Nanobody substitutions against a plant Clp R domain

The target was a Clp R domain-containing protein from the Pentapetalae, a large group of flowering plants, and the sequence used may represent just one domain of it.

Target sequence: MKHNRKENKSRKITHKTNEAIAGAYERATSLGHAQFTLLQLAVSLISDSQGIFYQAISNSDCGSAAQYVDGVFHQALKKLPAQSPAPNQVRASYSLIKAIRRAQAVQQSRGDTHLAVDQLILGLLEDSQITDLLEEVGVTPAKVKFEVEMLRGKEGKKVESASGGHYISSIKIIWD

The binder was a 112-residue nanobody (VHH), numbered here sequentially along the chain and not by an antibody scheme.

Starting design: EVQLVESGGGLVQAGGSLRLSCVASGITKKPRAMAWYRQPPGNERDWVATIYDDSTFYADSVKGRFTVSRDNAKNTLYLQMNSLEPEDTATYYCWDGRNKIWGQGTLVTVSS

The two are predicted to dock like this:
């Protein structure tokens, strides 16, 4: 029987995963968004030209420039419901929580000690809002998923954060 | 079959203006996003401008000089190009990501 003692609310995440989620949360708060959704996270990941999501998109379909994809996601972001004044804390949407749980399931099935950015991206790619936007710009979600898996093979090493023990619970978000 | 046909290119002096058009035909999946790209002689295609629903955004090199717009009733995408510079010389392409279709291109030459 598999023992679940290692499954707790404070699962470890890599430094890059922490930066992506924290940066996305900061974007939600700075724009005054009512919720922290998948879209802020997707934008955070797509905007990093050195990141896996950017590279997987670039490798999956010709005819789409990263700036074009990034721009469409940014414009979609501007249409999210916002508040004035901006909320002090932004609640995570149900779809974001589901995506992170899917990513954690991949982490567990691989036996990884830390939730990595590639797993987070795989979780995002199960959401219809994200996949609809990708298809709108000529990017095939199944091909992106394949490219993420290919890039994982090259980046077999994870950033095993010794510098702070990054945990998903340390990001100040309402996770209900 | 979806086709995109650009027009409006030509020779113009630096500081001048041109308006490009891209007429779409055979559309069954109406795109929310359409874009202009350009390919300078001997170079790769570069993104120029995008319209997504009613929102627009631009490459840094064309901000303030170019305006992208569209008329959904006519299935036409436009690019208004003002204050043209010799560096704007390129073949301009219309892109529809939803249908994964490029237009044939229209040549813009800006003389100094």
């Amino acid at each position: 029987m598999k023992h679940n003692r290692k499954e707790n609310k404070s699962r470890k995440i890599t430094h890059k995963t922490n930066e992506a989620i924290a940066g996305a949360y900061e974007r939600a708060t700075s724009l005054g968004h009512a919720q922290f959704t998948l879209l802020q996270l997707a934008v955070s990941l797509i905007s990093d030209s050195q990141g896996i999501f950017y590279q997987a998109i670039s490798n999956s379909d010709c005819g789409s420039a990263a700036q074009y994809v990034d721009g469409v996601f940014h414009q979609a972001l501007k249409k999210l419901p916002a508040q004035s004044p901006a909320p002090n804390q932004v609640r995570a949407s149900y779809s974001l929580i589901k995506a992170i749980r899917r990513a954690q399931a991949v982490q567990q099935s691989r036996g990884d000690t830390h939730l990595a950015v590639d797993q987070l991206i795989l979780g995002l790619l199960e959401d219809s809002q994200i996949t609809d936007l990708l298809e709108e710009v000529g990017v095939t979600p199944a091909k992106v998923k394949f490219e993420v898996e290919m890039l994982r093979g090259k980046e077999g090493k994870k950033v095993e954060s010794a510098s702070g023990g990054h945990y998903i619970s340390s990001i100040k978000i309402i996770w209900d | 079959e979806v086709q995109l046909v650009e027009s409006g290119g030509g020779l113009v002096q630096a500081g001048g203006s041109l308006r490009l058009s891209c007429v779409a035909s055979g559309i069954t999946k109406k795109p929310r996003a359409m874009a202009w790209y350009r390919q300078p002689p001997g170079n790769e295609r570069d993104w120029v401008a995008t319209i997504y629903d009613d929102s627009t955004f631009y490459a840094d090199s064309v901000k303030g000089r170019f305006t992208v717009s569209r008329d959904n009733a006519k299935n036409t995408l436009y690019l208004q190009m003002n204050s043209l510079e010799p560096e704007d010389t390129a073949t301009y392409y219309c892109w529809d990501g939803r249908n994964k279709i490029w237009g044939q291109g229209t040549l813009v030459t800006v003389s100094s």

The site was largely helical. One stretch of the target, from Ser64 to Lys79, presented Tyr68, Gly71, Val72 and Gln75, while another contributed Leu133, Val137 and the acidic pair Glu135 and Glu136. In the starting design, the nanobody's CDR2 lay against the first stretch, CDR1 and CDR3 reached Glu136, and framework residues sat around the target's Gly63 to Tyr68. All structures and binding changes described here are computational predictions, not experimental observations.

Trial 1. Arg32Gly, Asp53Leu and Ser55Gly were made together, and predicted binding went up. In CDR1, Arg32 had packed against the target's Glu136 and made a backbone hydrogen bond to it, but had also put a positive charge near the target's Lys79. In CDR2, Asp53 had formed a salt bridge with that lysine, and Ser55 had hydrogen-bonded to the target's Gln75. The replacements only grazed the target, but the binder's Ala33 gained a hydrogen bond between its backbone and that of Glu136, and its Tyr52 now packed against and hydrogen-bonded to the same glutamate. Relief of charge repulsion or a better seating of the loops may have helped, though no one substitution could be credited. This variant became the current lead.

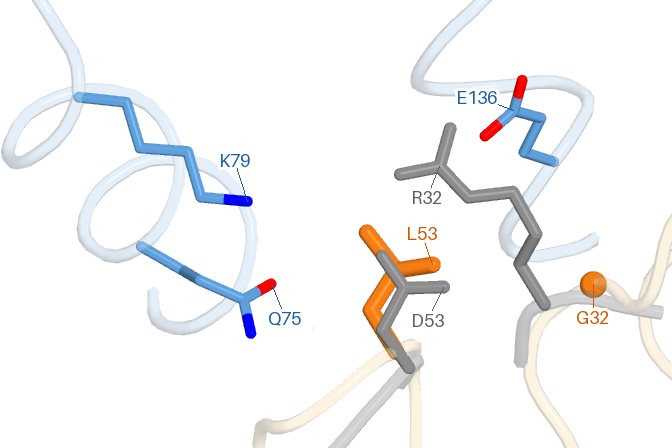
Arg32Gly and Asp53Leu near the target's Gln75, Lys79 and Glu136, with the old binder laid onto the new pose; old side chains are gray, new ones orange and target residues blue. Here and below, any dashes link polar atoms that lie close in one sampled model; some don't hold up in repeat predictions, and the text doesn't count them.

Trial 2. In silico, the Gly55Ser variant's affinity improved over the current lead. Glycine had scarcely reached the target's Gln75, whereas serine restored the hydrogen bond, a natural pairing of a small hydroxyl side chain with an amide. The binder's Leu53 now packed against Gln75 too, and framework Tyr37 gained packing and a hydrogen bond with the target's Ser64, although Tyr52 lost touch with the target's Leu133. Securing CDR2 to Gln75 probably accounted for part of the gain. Ser55 was carried forward, along with Gly32 and Leu53.

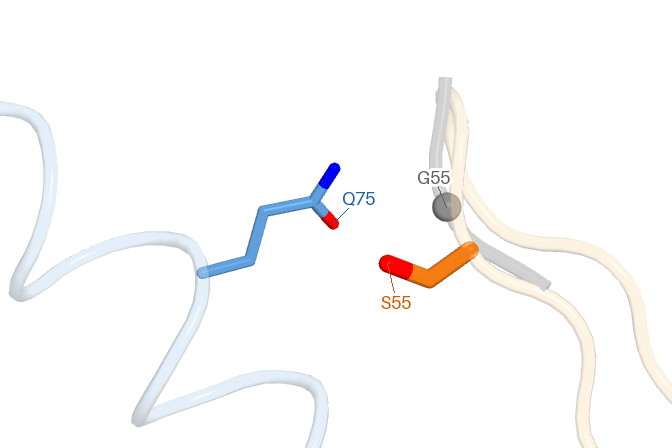
Gly55Ser beside the target's Gln75.

Trial 3. The combination of Ala33Phe, Phe57Leu and Gly97Leu was expected to weaken the complex greatly. The variant could not be placed reliably on the target, leaving only the old contacts to reason from. Ala33 had sat against the target's Val137, Phe57 in CDR2 had covered its Tyr68, Gly71 and Val72, and Gly97 in CDR3 had skimmed Glu135 to Gly138. Crowding at the small residues and loss of the flat aromatic ring were both plausible causes, and could not be separated. The current lead stayed as it was.

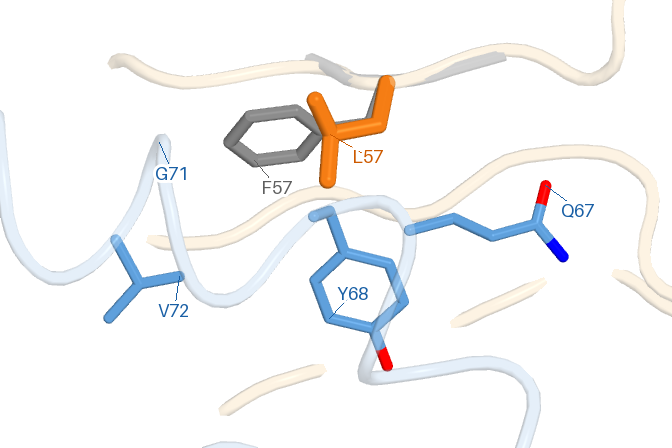
Phe57Leu laid onto the earlier design's pose, with the target's Gln67, Tyr68, Gly71 and Val72.

Trial 4. With Gly32Asn, Tyr52Arg and Phe57Leu, predicted binding fell sharply. No dependable pose emerged. Tyr52 had spanned both stretches of the site, packing against the target's Val72, Glu136 and Val137 and hydrogen-bonding to Glu136. Arginine could in principle pair with that glutamate, but is a poor match for valines. Losing both CDR2 rings seemed a likely cause, although the asparagine may also have contributed. The variant was set aside.

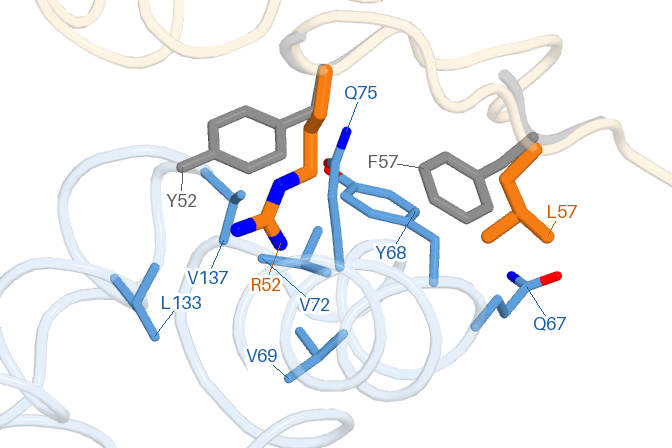
Tyr52Arg and Phe57Leu laid onto the earlier design's pose, with target residues including Tyr68, Val72, Gln75, Leu133 and Val137.

Trial 5. For Ala59Pro, computed affinity declined relative to the current lead. Neither residue, at the far end of CDR2, made lasting contact with the target, yet the binder's Tyr37 lost its hydrogen bond and packing with the target's Ser64. Proline restricts the backbone and lacks an amide hydrogen, so it may have shifted the neighbouring framework, but the contacts offered no direct explanation. Ala59 was kept.

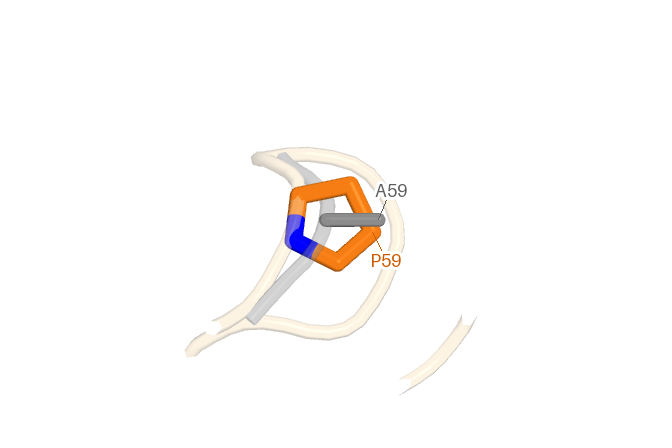
Ala59Pro, with the old binder laid onto the new pose and no target residue close enough to be drawn.

Trial 6. Gly32Tyr was expected to weaken the complex severely. Glycine had only brushed the target's Glu136, and with tyrosine the binding pose became uncertain. Size alone was an unlikely reason, since the starting design had accommodated arginine here. A broad, rigid ring may have fitted this acidic edge less well than either a flexible, positive side chain or none at all. The current lead retained Gly32.

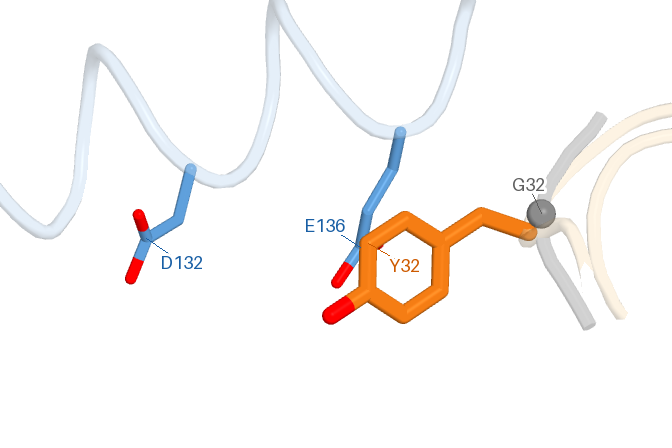
Gly32Tyr laid onto the earlier design's pose, near the target's Asp132 and Glu136.

Trial 7. On making Tyr52Trp, predicted binding went down. Like tyrosine, tryptophan packed against the target's Val72 and Val137 and hydrogen-bonded to Glu136. It gave up packing on Glu136 while reaching Gln75 and Leu133. Elsewhere, the binder's Leu53 came away from Gln75 and its framework Trp47 from Ser64. The larger ring appeared to make its new contacts at the expense of the surrounding fit, and Tyr52 stayed.

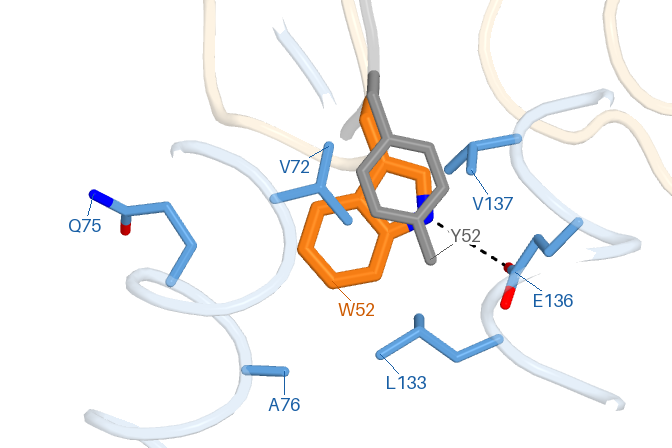
Tyr52Trp among the target's Val72, Gln75, Ala76, Leu133, Glu136 and Val137.

Trial 8. The Lys100Pro variant's modelled affinity dropped far below that of the current lead. Lys100, in CDR3, had lain against the target's Gly138 and hydrogen-bonded to Thr140, while proline made no sustained contact. The binder's Trp47 and Trp95 also lost their packing against the target's Ser64 and Cys62, respectively. Removing a long, charged hydrogen-bond donor probably mattered, and proline may have distorted the loop as well. The substitution was not adopted.

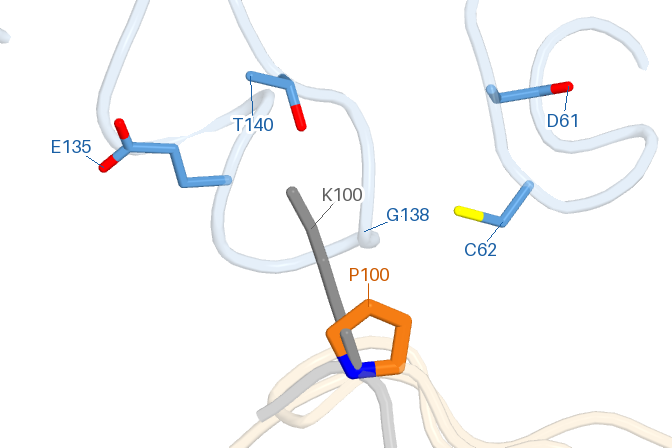
Lys100Pro with the target's Asp61, Cys62, Glu135, Gly138 and Thr140.

Trial 9. Together, Gly32Arg, Ser55Ala and Gly97Ala were expected to weaken the complex. Where the glycines had made glancing contacts, Arg32 packed against the target's Glu135 and Glu136, forming a salt bridge with the latter, and Ala97 packed against Val137. However, Ala55 could not keep serine's hydrogen bond to Gln75, and the Leu53 and Tyr37 contacts gained in trial 2 disappeared. That reversal suggested a cost from losing the bond to Gln75, though the other substitutions could not be cleared. None was carried forward from this trial.

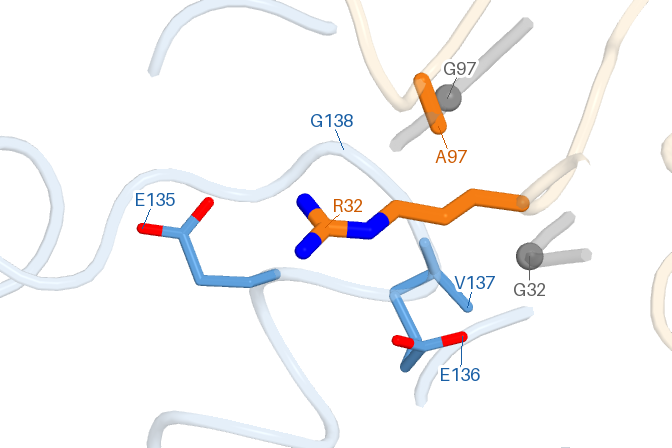
Gly97Ala and Gly32Arg beside the target's Glu135, Glu136, Val137 and Gly138.

Trial 10. With Leu53Arg, Phe57Lys and Gly97Lys, predicted binding went down steeply. The variant had no trustworthy pose. Leu53 had packed against the target's Gln75, and an arginine there would bring positive charge near Lys79. Lys57 replaced a ring with a charged chain over the largely nonpolar patch of Tyr68, Gly71 and Val72, and Lys97 added bulk where there had been no side chain. Any of these could have been responsible, and the current lead was unchanged.

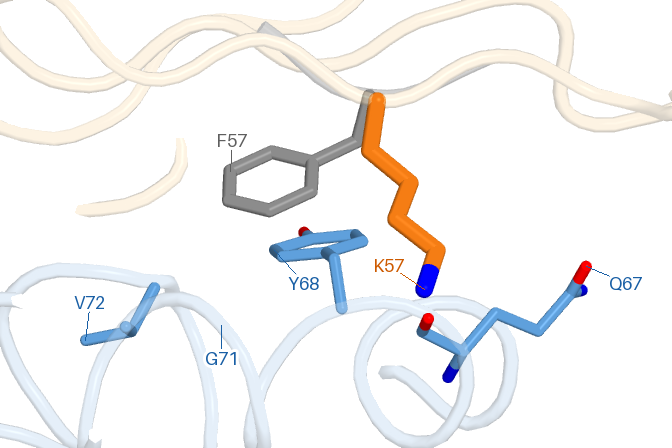
Phe57Lys laid onto the earlier design's pose, with the target's Gln67, Tyr68, Gly71 and Val72.

Trial 11. For Gly32Ser, Ser55Thr and Arg98Ser, affinity in silico fell well short of the current lead. The complex could not be modelled with confidence. Arg98, in CDR3, had packed against the target's Glu136 and formed a salt bridge with it, which a short, neutral serine cannot do. That was the most obvious loss, but threonine's extra methyl group beside Gln75 and the serine at position 32 were not tested separately. The variant was dropped.

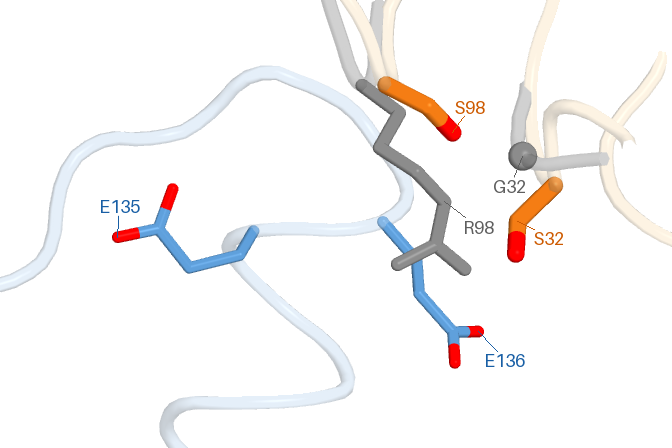
Arg98Ser and Gly32Ser laid onto the earlier design's pose, near the target's Glu135 and Glu136.

Trial 12. Lys100Phe was expected to destabilize the complex greatly. No convincing pose was found. Phenylalanine could not reproduce lysine's hydrogen bond to the target's Thr140, and carried no charge to complement nearby Glu135. Taken with the proline result, this suggested a need for lysine's polar, positive tip, beyond any effect on the backbone. Lys100 remained.

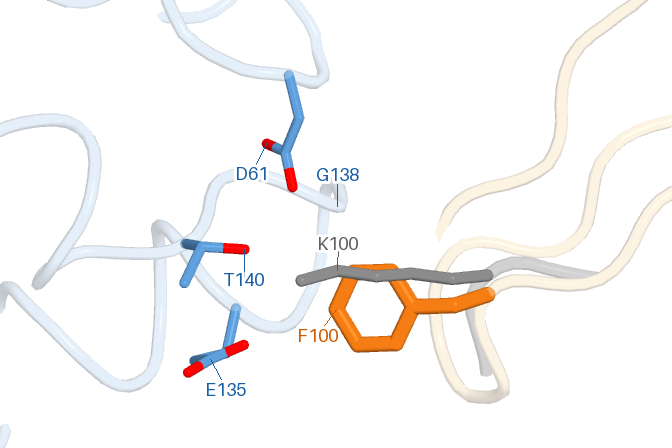
Lys100Phe laid onto the earlier design's pose, with the target's Asp61, Glu135, Gly138 and Thr140.

Trial 13. When Tyr52Asp, Asp54Ser and Gly97Asn were combined, predicted binding suffered a large fall. The pose was too uncertain to yield contacts. Aspartate at position 52 would withdraw the ring from the target's Val72 and Val137 and set a negative charge near Glu136, both presumably unfavorable. Asp54 and Gly97 had made only marginal contacts, but their replacements may have shared the blame. The current lead was retained.

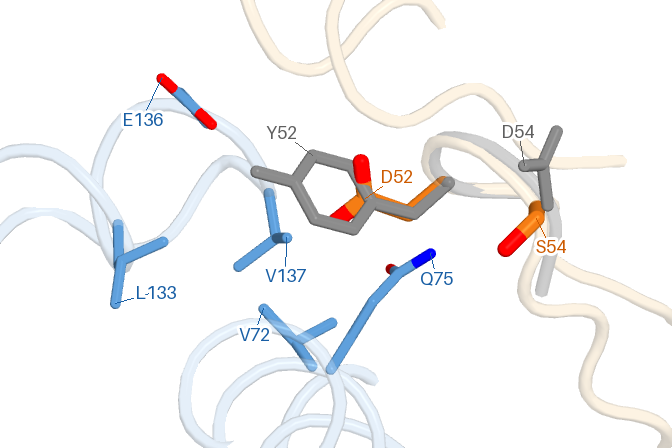
Tyr52Asp and Asp54Ser laid onto the earlier design's pose, with the target's Val72, Gln75, Leu133, Glu136 and Val137.

Trial 14. The Tyr52Leu variant's computed affinity was far lower than the current lead's. It gave no reliable pose. Leucine would suit the target's valines chemically, but lacks tyrosine's reach, flat face and ability to hydrogen-bond to Glu136. Since tryptophan had held a pose at a smaller cost, the position seemed to need an aromatic ring with a polar group, preferably of tyrosine's size. Tyr52 was again kept.

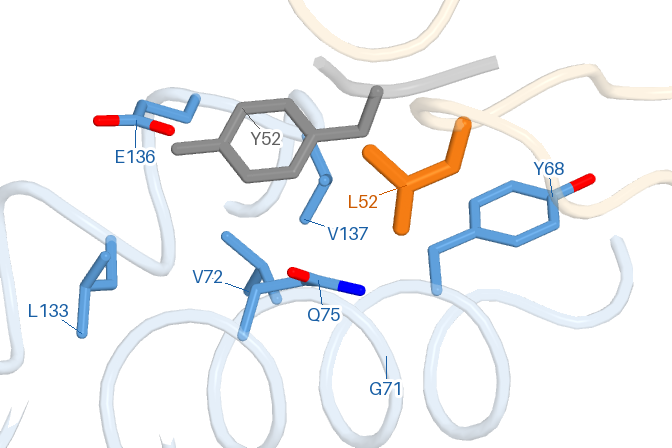
Tyr52Leu with target residues including Val72, Gln75, Leu133, Glu136 and Val137.

Trial 15. Asp54Arg was expected to weaken the complex substantially. Asp54 had only just reached the target's Gln75, and arginine made no persistent contact. Packing was lost between the binder's Leu53 and Gln75, and between its Tyr37 and Ser64. The size of the effect was not evident from these contacts. Aspartate may have stabilized the CDR2 turn, or the charge reversal may have been unwelcome near the target's Lys79. Asp54 stayed.

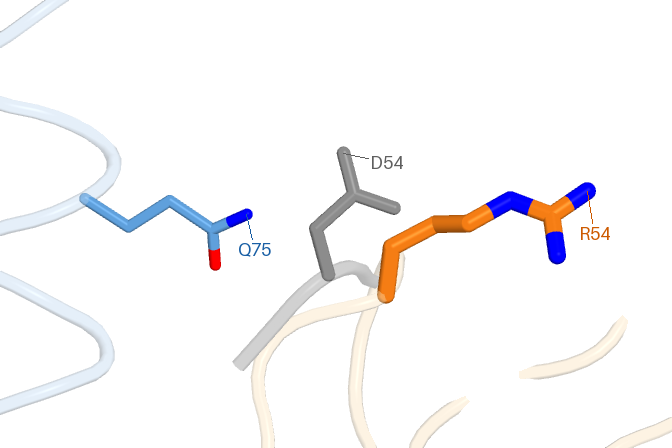
Asp54Arg near the target's Gln75.

Trial 16. With Gly32Arg, Thr50Leu and Ser55Gly, predicted binding went up. In CDR2, Thr50 had packed against the target's Tyr68, and the longer, nonpolar leucine reached Val137 as well, linking both stretches of the site. Arg32 packed against Glu136 and formed a salt bridge with it, while Gly55, unlike in trial 1, hydrogen-bonded to Gln75 through its backbone. The binder's Tyr52 gained packing against Gln75 and Leu133. Its Ala33 traded the backbone bond with Glu136 and contact with Val137 for packing on Glu136, and Tyr37 lost its hydrogen bond to Ser64. Leu50 was an attractive explanation, given that Arg32 had appeared in an unfavorable combination and Gly55 had earlier trailed serine, but it was never tested alone. All three substitutions were carried forward.

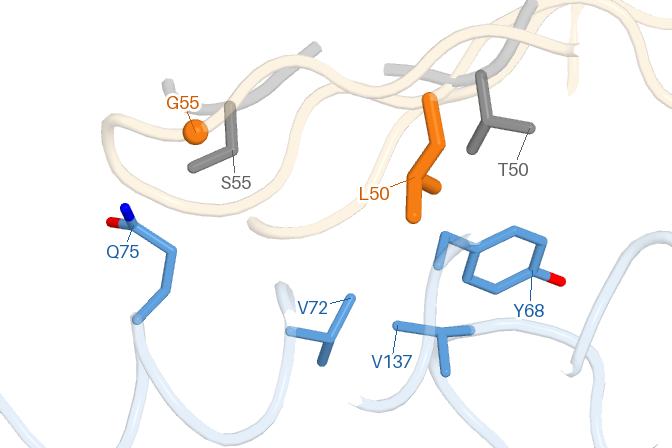
Thr50Leu and Ser55Gly with the target's Tyr68, Val72, Gln75 and Val137.

The trial 16 variant was the best design overall, with a confidently modelled interface and predicted binding far better than at the start. Arg32 having returned, its net substitutions were Thr50Leu, Asp53Leu and Ser55Gly, all in CDR2.

Final design: EVQLVESGGGLVQAGGSLRLSCVASGITKKPRAMAWYRQPPGNERDWVALIYLDGTFYADSVKGRFTVSRDNAKNTLYLQMNSLEPEDTATYYCWDGRNKIWGQGTLVTVSS

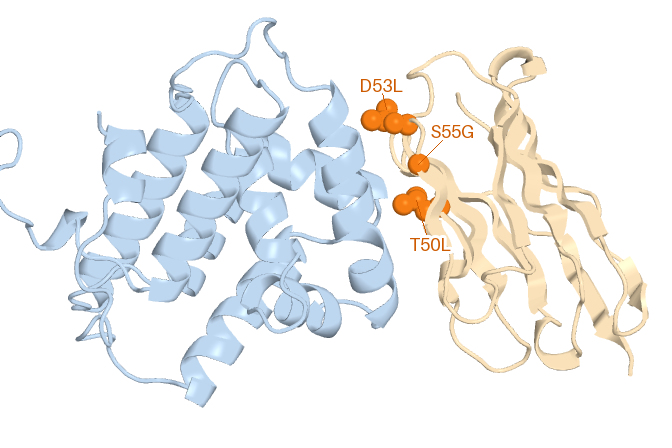
The whole final complex, with the target pale blue, the binder pale orange and side chains that differ from the start shown as orange spheres.

On this target, the predictions favored an aromatic and aliphatic core built around CDR2. The binder's Tyr52 lay against the target's Val72, Gln75, Ala76 and Leu133, and no replacement tried matched it. Leu50 joined the target's Tyr68 to Val137, Phe57 covered Tyr68, Gly71 and Val72, and framework Trp47 met Ser64 and Tyr68, though the individual worth of these residues was not isolated. Beside this core, the favored CDR2 turn had leucine at 53 against the target's Gln75 and Lys79, aspartate at 54, and a small residue at 55 that hydrogen-bonded to Gln75, through either a serine hydroxyl or a glycine backbone.

At the target's acidic edge, the predictions favored long, positive side chains: Arg32 formed a salt bridge with Glu136, Arg98 packed against it, and Lys100 paired with Glu135. They argued against tyrosine at binder position 32, tryptophan or leucine at 52, arginine at 54, proline at 59, and proline or phenylalanine at 100. On evidence from combinations only, they also discouraged replacing Phe57 or Arg98, or enlarging Ala33 or Gly97.